A tyrosine on one strand of the target lay where the nanobody's CDR2 and CDR3 loops met, offering both an aromatic ring and a hydroxyl group. The target was a fibronectin type III domain-containing protein from Nitrosopumilus.

Target sequence: MLFTLVVILNFDDVHAQPLQEVNADVIEFDGTFATVKISWNDNGASYYKVGCVSCMPNLSDTTTENLMVLANVASFADGNALLYVIAYDDADEIISAKQVMVKLK

Starting nanobody: QVQLVESGGGMVQPGGSLRLSCAASGFQVIPDGMSWVRRAPGKGPEWVSTIFISGYQANYADSVKGRFTISRDNAKNTLYLQMNSLKPEDTALYYCAADLHKSAFDHWGQGTQVTVSS

This is the structural model for those sequences.
């Protein structure tokens, strides 16, 4: 039982899988702002925050789903937008974070 | 309440090095993520690097990969940017941003100037 519990504890490290497969797709772009769909794997988190580092003012929102559509996404000077997803557990602790760069122009 | 203060900028010749610091005060907890962003004269903001607390991941713009290293000292609430092999195109105002727990990346410092010229 204790030996089995050690194996189960190793599987406990898997209950909060890393964020992977974070994708961003530009749905539309008006030359200044984009609508972007960002999606990711279900990693067992309680909720997620999606944000935009390139945006002024900063944009962020939370969801319990594995995707979010963000409007008014802006790029840095090079035409890339930087978005991120942060996964939280039920104690509001961060479990994983991943960023994605998406070319708007 | 929350303040970010950048320091460590200055004038340096091409090929030189600088270490920037961003001291955070008014934080109750360690920020979930922190970034360096720069603004060259007459240009818009450009992302440099981001570090997240989970797993201590670091990401860099292609233009600085291999030359710059982002790090953080959570005990001191301080973000660093080690800049090596500096080029004139690195000349910019460098400022940091923080994503506080349950907040957006909405806290920015005033910046520290880096000037790389002969």

Every structure and binding verdict here came from computation rather than experiment. Residues are numbered sequentially along each chain, not by an antibody scheme.

That tyrosine, Tyr84, touched the binder's Phe52 and hydrogen-bonded to its Asp99, which also formed a salt bridge with target Lys49. The binder's framework residues Val37, Pro45 and Trp47 gathered around target Phe76. A script made each candidate from the template, meaning the best design so far.

## Candidate 1

S54T, H101R and D106L together came out far ahead of the start in the prediction. In CDR3, Arg101 kept the histidine's contact with target Tyr88 and reached the backbone of Asp92 with a hydrogen bond. Leu106 stayed against target Asn58 and added Val53, a natural partner for a nonpolar side chain, while binder position 54 let go of target Ile94. All three replacements entered the template.

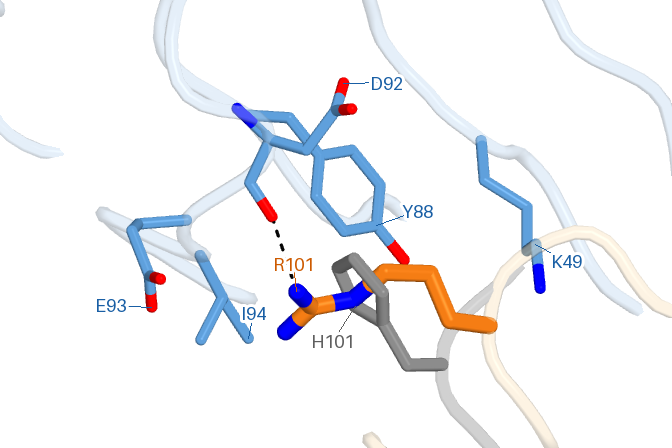
H101R near target Tyr88, Asp92 and Glu93, with the old side chain gray, the new one orange and target residues blue. Dashes in these pictures mark polar contacts in a single prediction; the text follows the consensus of the predictions, so the two can differ.

## Candidate 2

F52I, L100Q and A104Q fell far behind the template. Phe52 had covered target Tyr84, Ile86 and Ala97, whereas isoleucine reached only Ala97. Gln100 preserved a backbone hydrogen bond to target Lys49, and Gln104 merely grazed the surface, so the missing ring seemed the likeliest cause.

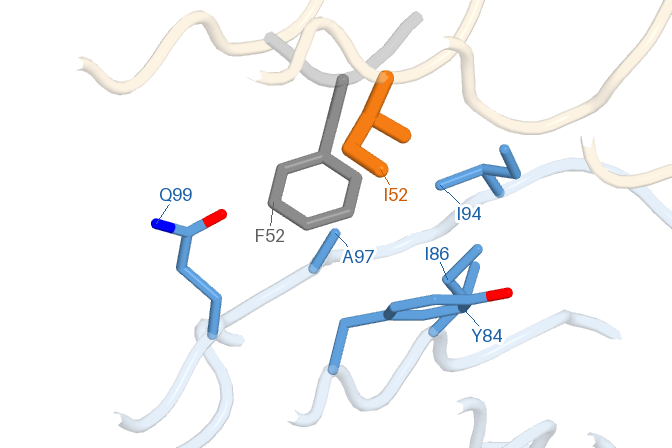
F52I beside target Tyr84, Ile86 and Ala97.

## Candidate 3

With N59D and L106F, the design came out behind. Asp59 hydrogen-bonded to target Gln99, where asparagine had simply rested. Phe106 kept leucine's partners, adding target Tyr84 and a backbone hydrogen bond to Asn58. These apparent gains did not explain the setback.

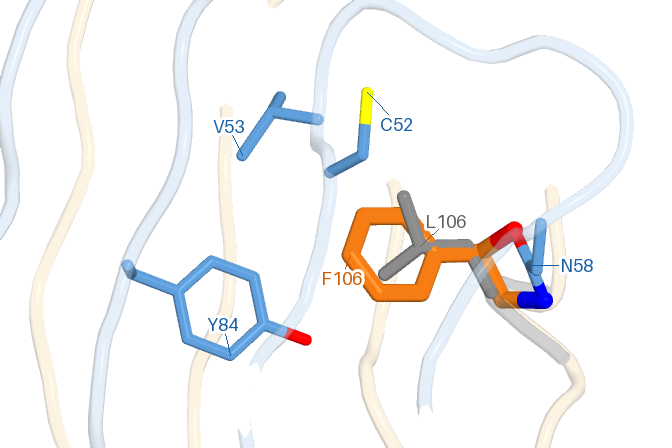
L106F among target Cys52, Val53, Asn58 and Tyr84.

## Candidate 4

The prediction put S103E and A104L ahead. Both original CDR3 residues had only skimmed the target. Now Glu103 made a backbone hydrogen bond to target Lys49, while Leu104 made one to Ser60 and leaned on Asp61. The binder's Arg101 also gained a salt bridge with Glu93, though its Leu106 left Val53. The loop seemed better seated, and both replacements were carried forward.

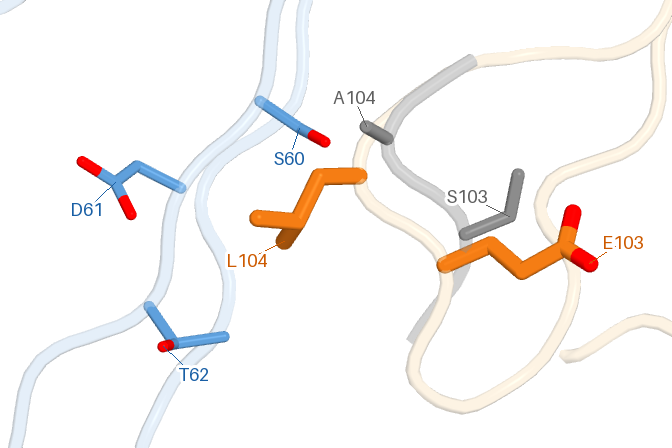
A104L and S103E with target Ser60, Asp61 and Thr62.

## Candidate 5

L104K and L106Y landed far behind the new template. Tyr106 spread onto target Cys52, Val53 and Tyr84, but Lys104, still bonded to Ser60 through its backbone, gave up Asp61. The links from binder Arg101 to Glu93 and binder Glu103 to Lys49 also disappeared, suggesting that the local gain came with a poorer fit along CDR3.

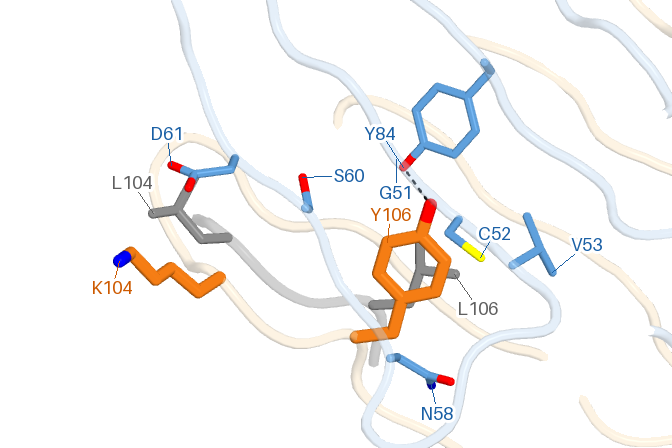
L106Y and L104K near target Val53, Asn58, Ser60, Asp61 and Tyr84.

## Candidate 6

Pairing L104N with L106F also left the design far behind. Asn104 only brushed the stretch around target Ser60 and Asp61 that leucine had held. Phe106 added target Val53 and Tyr84, yet the same links to Glu93 and Lys49 were lost, and binder Pro45 slipped off Phe76.

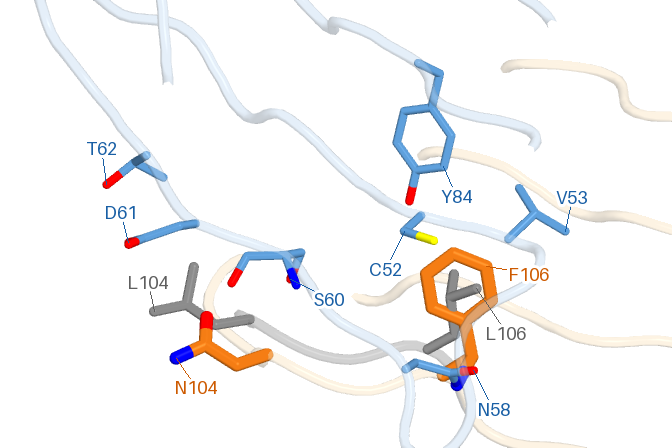
L106F and L104N alongside target Val53, Asn58, Ser60, Asp61 and Tyr84.

## Candidate 7

F52I, N59Q and L106H finished far behind in the prediction. The old residues had touched target Tyr84, Ala97, Gln99 and Asn58. This candidate could not be placed reliably on the target, so there were no new contacts to interpret.

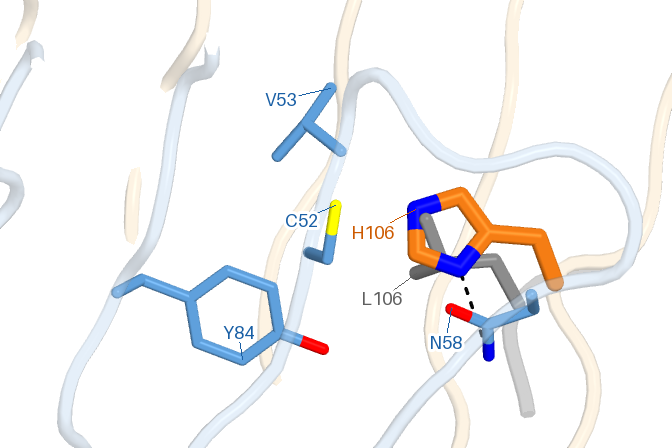
L106H with target Cys52, Val53, Asn58 and Tyr84.

## Candidate 8

E103R alone came out about level, and the template kept Glu103. Arginine made the same backbone hydrogen bond to target Lys49, although binder Leu106 lost touch with Asn58. A residue that interacts through its main chain can often tolerate a charge reversal, which probably happened here.

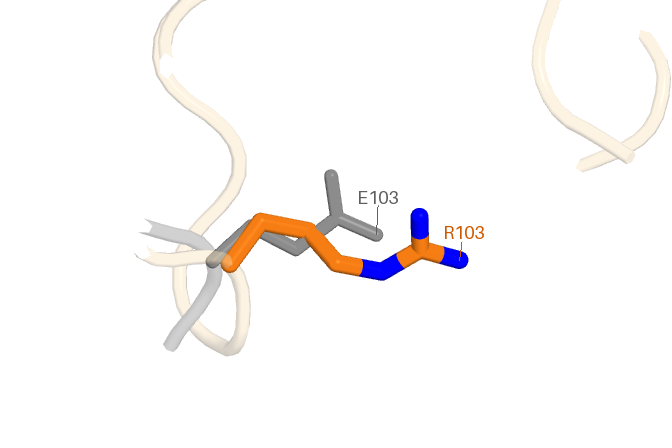
E103R, with no target residue near enough to be drawn.

## Candidate 9

F52D and L104N dropped the design far behind. Phe52 had rested on target Tyr84 and Ala97, and Leu104 on Asp61. Making both hydrophobic side chains small and polar may have removed too much packing, but the modelled arrangement was too uncertain to tell.

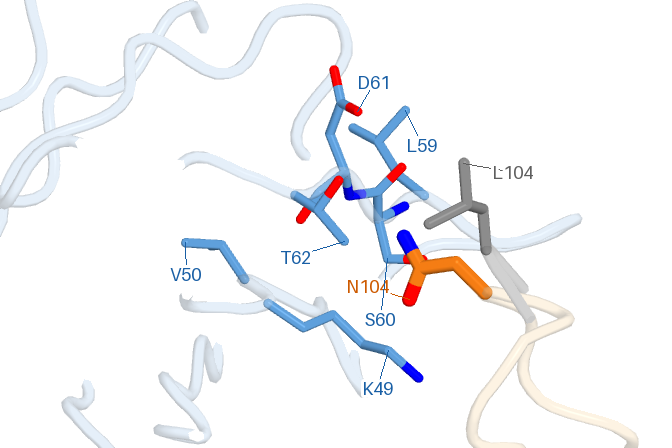
L104N, laid onto the earlier design's pose, near target Lys49, Ser60 and Asp61.

## Candidate 10

On its own, S35F moved ahead in the prediction. The small CDR1 serine had scarcely reached target Val53, whereas phenylalanine lay against both Val53 and Tyr84, apparently filling a gap with suitably nonpolar walls. Nearby, binder Thr50 gained packing and a hydrogen bond with Gln99, and binder Phe52 reached Lys98. Phe35 joined the template.

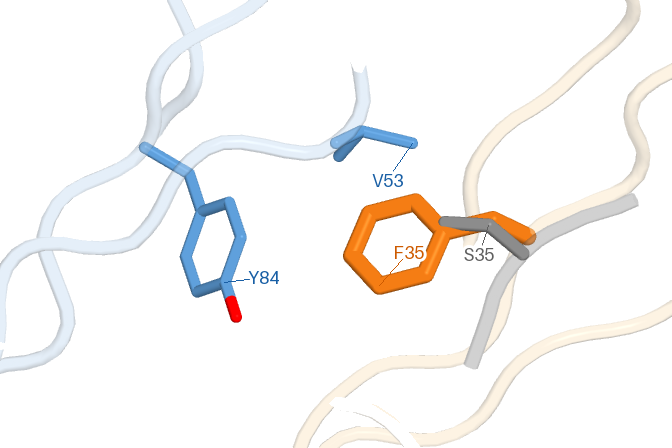
S35F beside target Val53 and Tyr84.

## Candidate 11

F35M came out behind. Methionine touched target Val53 and Tyr84 just as phenylalanine had, so the partners alone did not explain the difference. A flat, rigid ring may have filled the space better than a flexible chain.

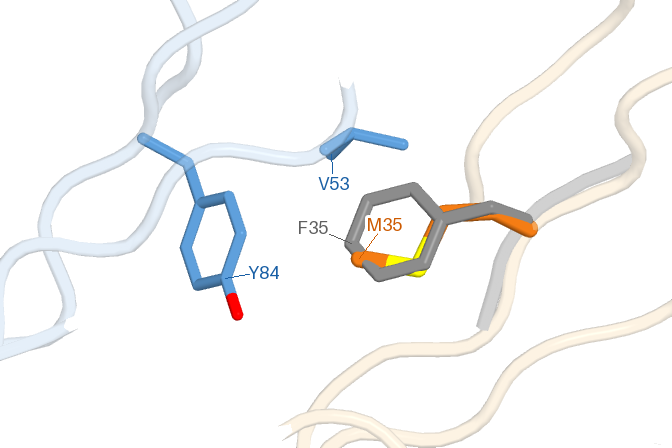
F35M next to target Val53 and Tyr84.

## Candidate 12

The combination of F52I, K102R and L104N trailed the template. Ile52 retained only target Ala97, losing Tyr84, Lys98 and Gln99. Arg102 kept lysine's charge but not its salt bridge with target Asp92. Asn104 held target Ser60 without leucine's reach to Lys49 and Asp61. Any of these losses could have contributed.

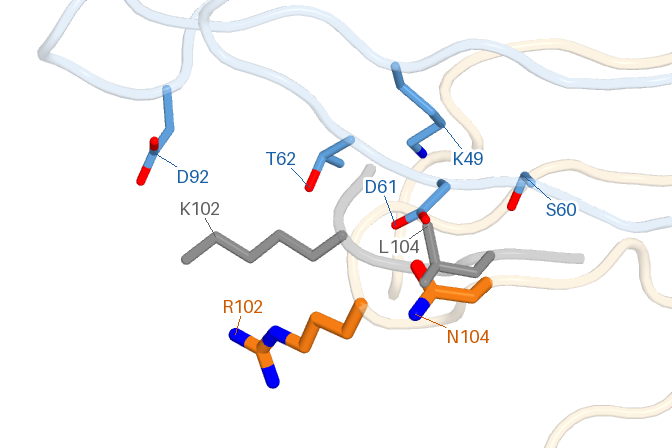
L104N and K102R with target Lys49, Ser60, Asp61 and Asp92.

## Candidate 13

N59L and K102E ended up behind in the prediction. Leu59 rested on target Gln99 as asparagine had. Glu102, however, lost the salt bridge to target Asp92, and neighboring Arg101 lost its own to Glu93. This acidic target loop plausibly repelled the new negative charge.

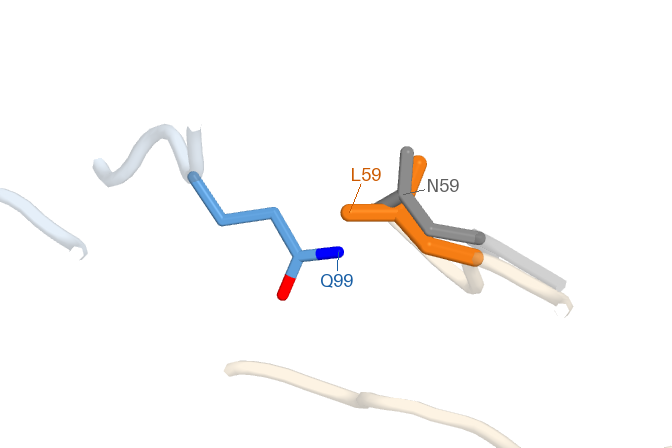
N59L beside target Gln99.

## Candidate 14

A candidate carrying F52Y and L104E fell behind. Tyr52 kept most of phenylalanine's partners and hydrogen-bonded to target Gln99. Glu104 exchanged leucine's packing for a backbone hydrogen bond to target Ser60, perhaps because its charge sat poorly near Asp61. The salt bridges to target Asp92 and Glu93 vanished too.

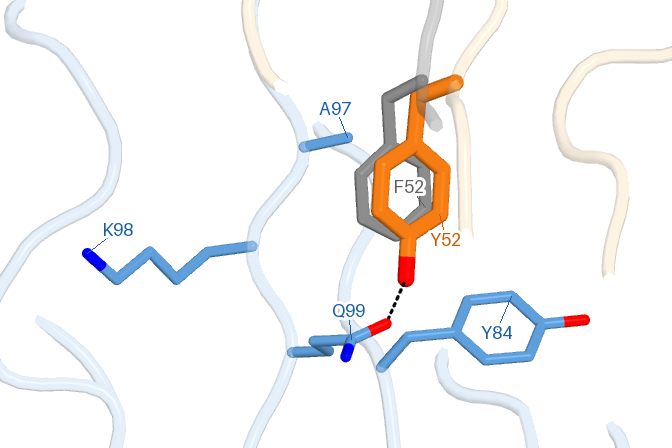
F52Y among target Tyr84, Ala97, Lys98 and Gln99.

## Candidate 15

F35S, T54A and L104N came out far behind. Returning to Ser35 undid the ring's packing against target Val53 and Tyr84, and Asn104 offered just a backbone hydrogen bond to Ser60 in place of leucine's broader contact. Ala54 kept target Ile94 and added Ser96, evidently too little to compensate.

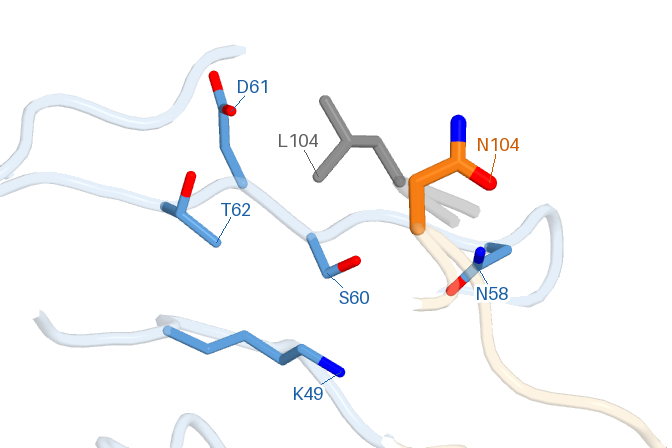
L104N near target Lys49, Ser60 and Asp61.

## Candidate 16

The prediction placed F52I with D99L far behind. Leu99 still touched target Lys49 and Tyr84 but could make neither aspartate's salt bridge nor its hydrogen bond, possibly leaving those polar groups covered and unpaired. Ile52 again reached only target Ala97, and binder Phe35 lost Tyr84.

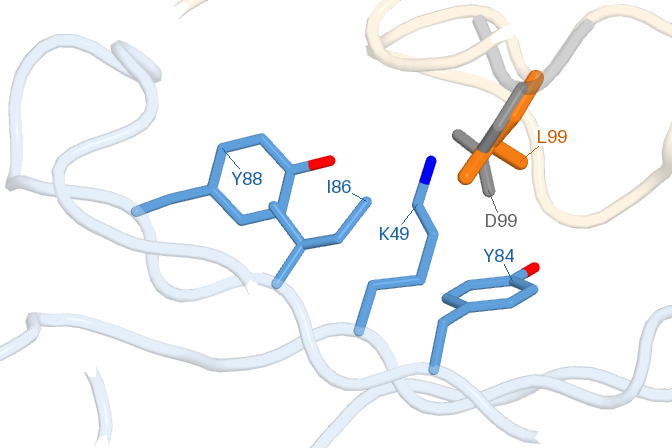
D99L with target Lys49, Tyr84, Ile86 and Tyr88.

## Candidate 17

R101K, L104Q and L106F finished behind the template. Lys101 kept the hydrogen bond to the backbone of target Asp92 but lacked arginine's packing and its salt bridge with Glu93. Gln104 traded leucine's packing for a backbone bond to target Ser60. Phe106 added target Asn58 and Tyr84, apparently without offsetting the losses.

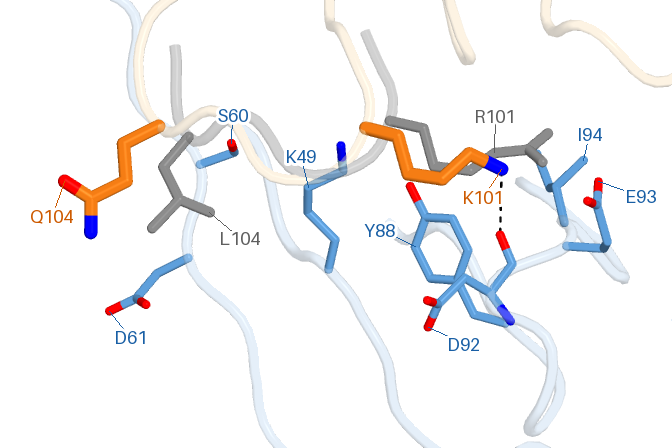
R101K and L104Q near target Ser60, Asp61, Tyr88, Asp92 and Glu93.

## Candidate 18

The single replacement F35Q fell far behind in the prediction. Glutamine kept target Val53 but lost Tyr84, and binder Leu104 came away from Ser60. A polar amide probably suited this hydrophobic spot less well than either phenylalanine or the similarly sized methionine.

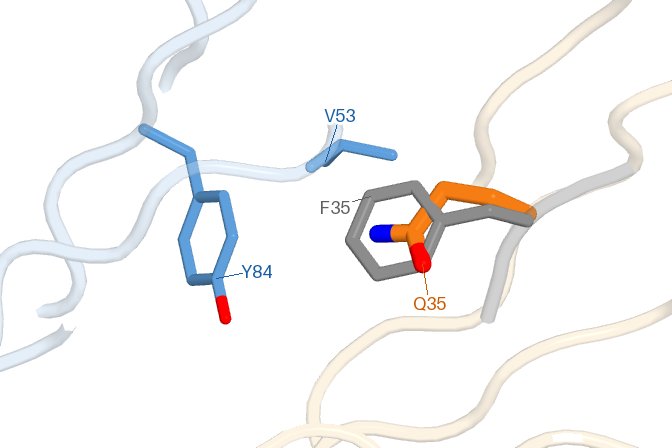
F35Q beside target Val53 and Tyr84.

## What the predictions favored

The best design overall was candidate 10, carrying S35F, S54T, H101R, S103E, A104L and D106L. It came out far ahead of the start, with a confidently predicted interface.

Final nanobody: QVQLVESGGGMVQPGGSLRLSCAASGFQVIPDGMFWVRRAPGKGPEWVSTIFITGYQANYADSVKGRFTISRDNAKNTLYLQMNSLKPEDTALYYCAADLRKELFLHWGQGTQVTVSS

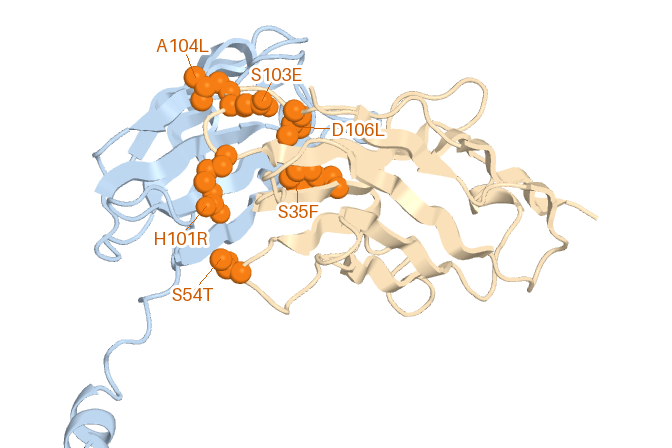
The whole final complex, with the target pale blue, the binder pale orange and side chains that differ from the start as orange spheres.

Around target Tyr84, the predictions favored phenylalanines at binder positions 35 and 52, with Asp99 pairing with both the tyrosine's hydroxyl and target Lys49. The evidence was cleanest at position 35, where single replacements put phenylalanine ahead of serine and methionine, and far ahead of glutamine. The other preferences were inferred from combined replacements.

Along CDR3, the favored pattern was Arg101 and Lys102 facing the target's acidic Asp92 and Glu93, Leu104 lying across Lys49, Ser60 and Asp61, and Leu106 against Val53. Binder position 103 bonded through its backbone and accepted either charge. The framework's Val37, Pro45 and Trp47 supplied a hydrophobic seat for target Phe76, though they were never varied.

The predictions argued against polar residues at binder positions 35 and 104, losing the ring at 52 or the acid at 99, and placing a negative charge at 102. Aromatic residues at 106 often touched more of the target, yet every candidate carrying one came out behind.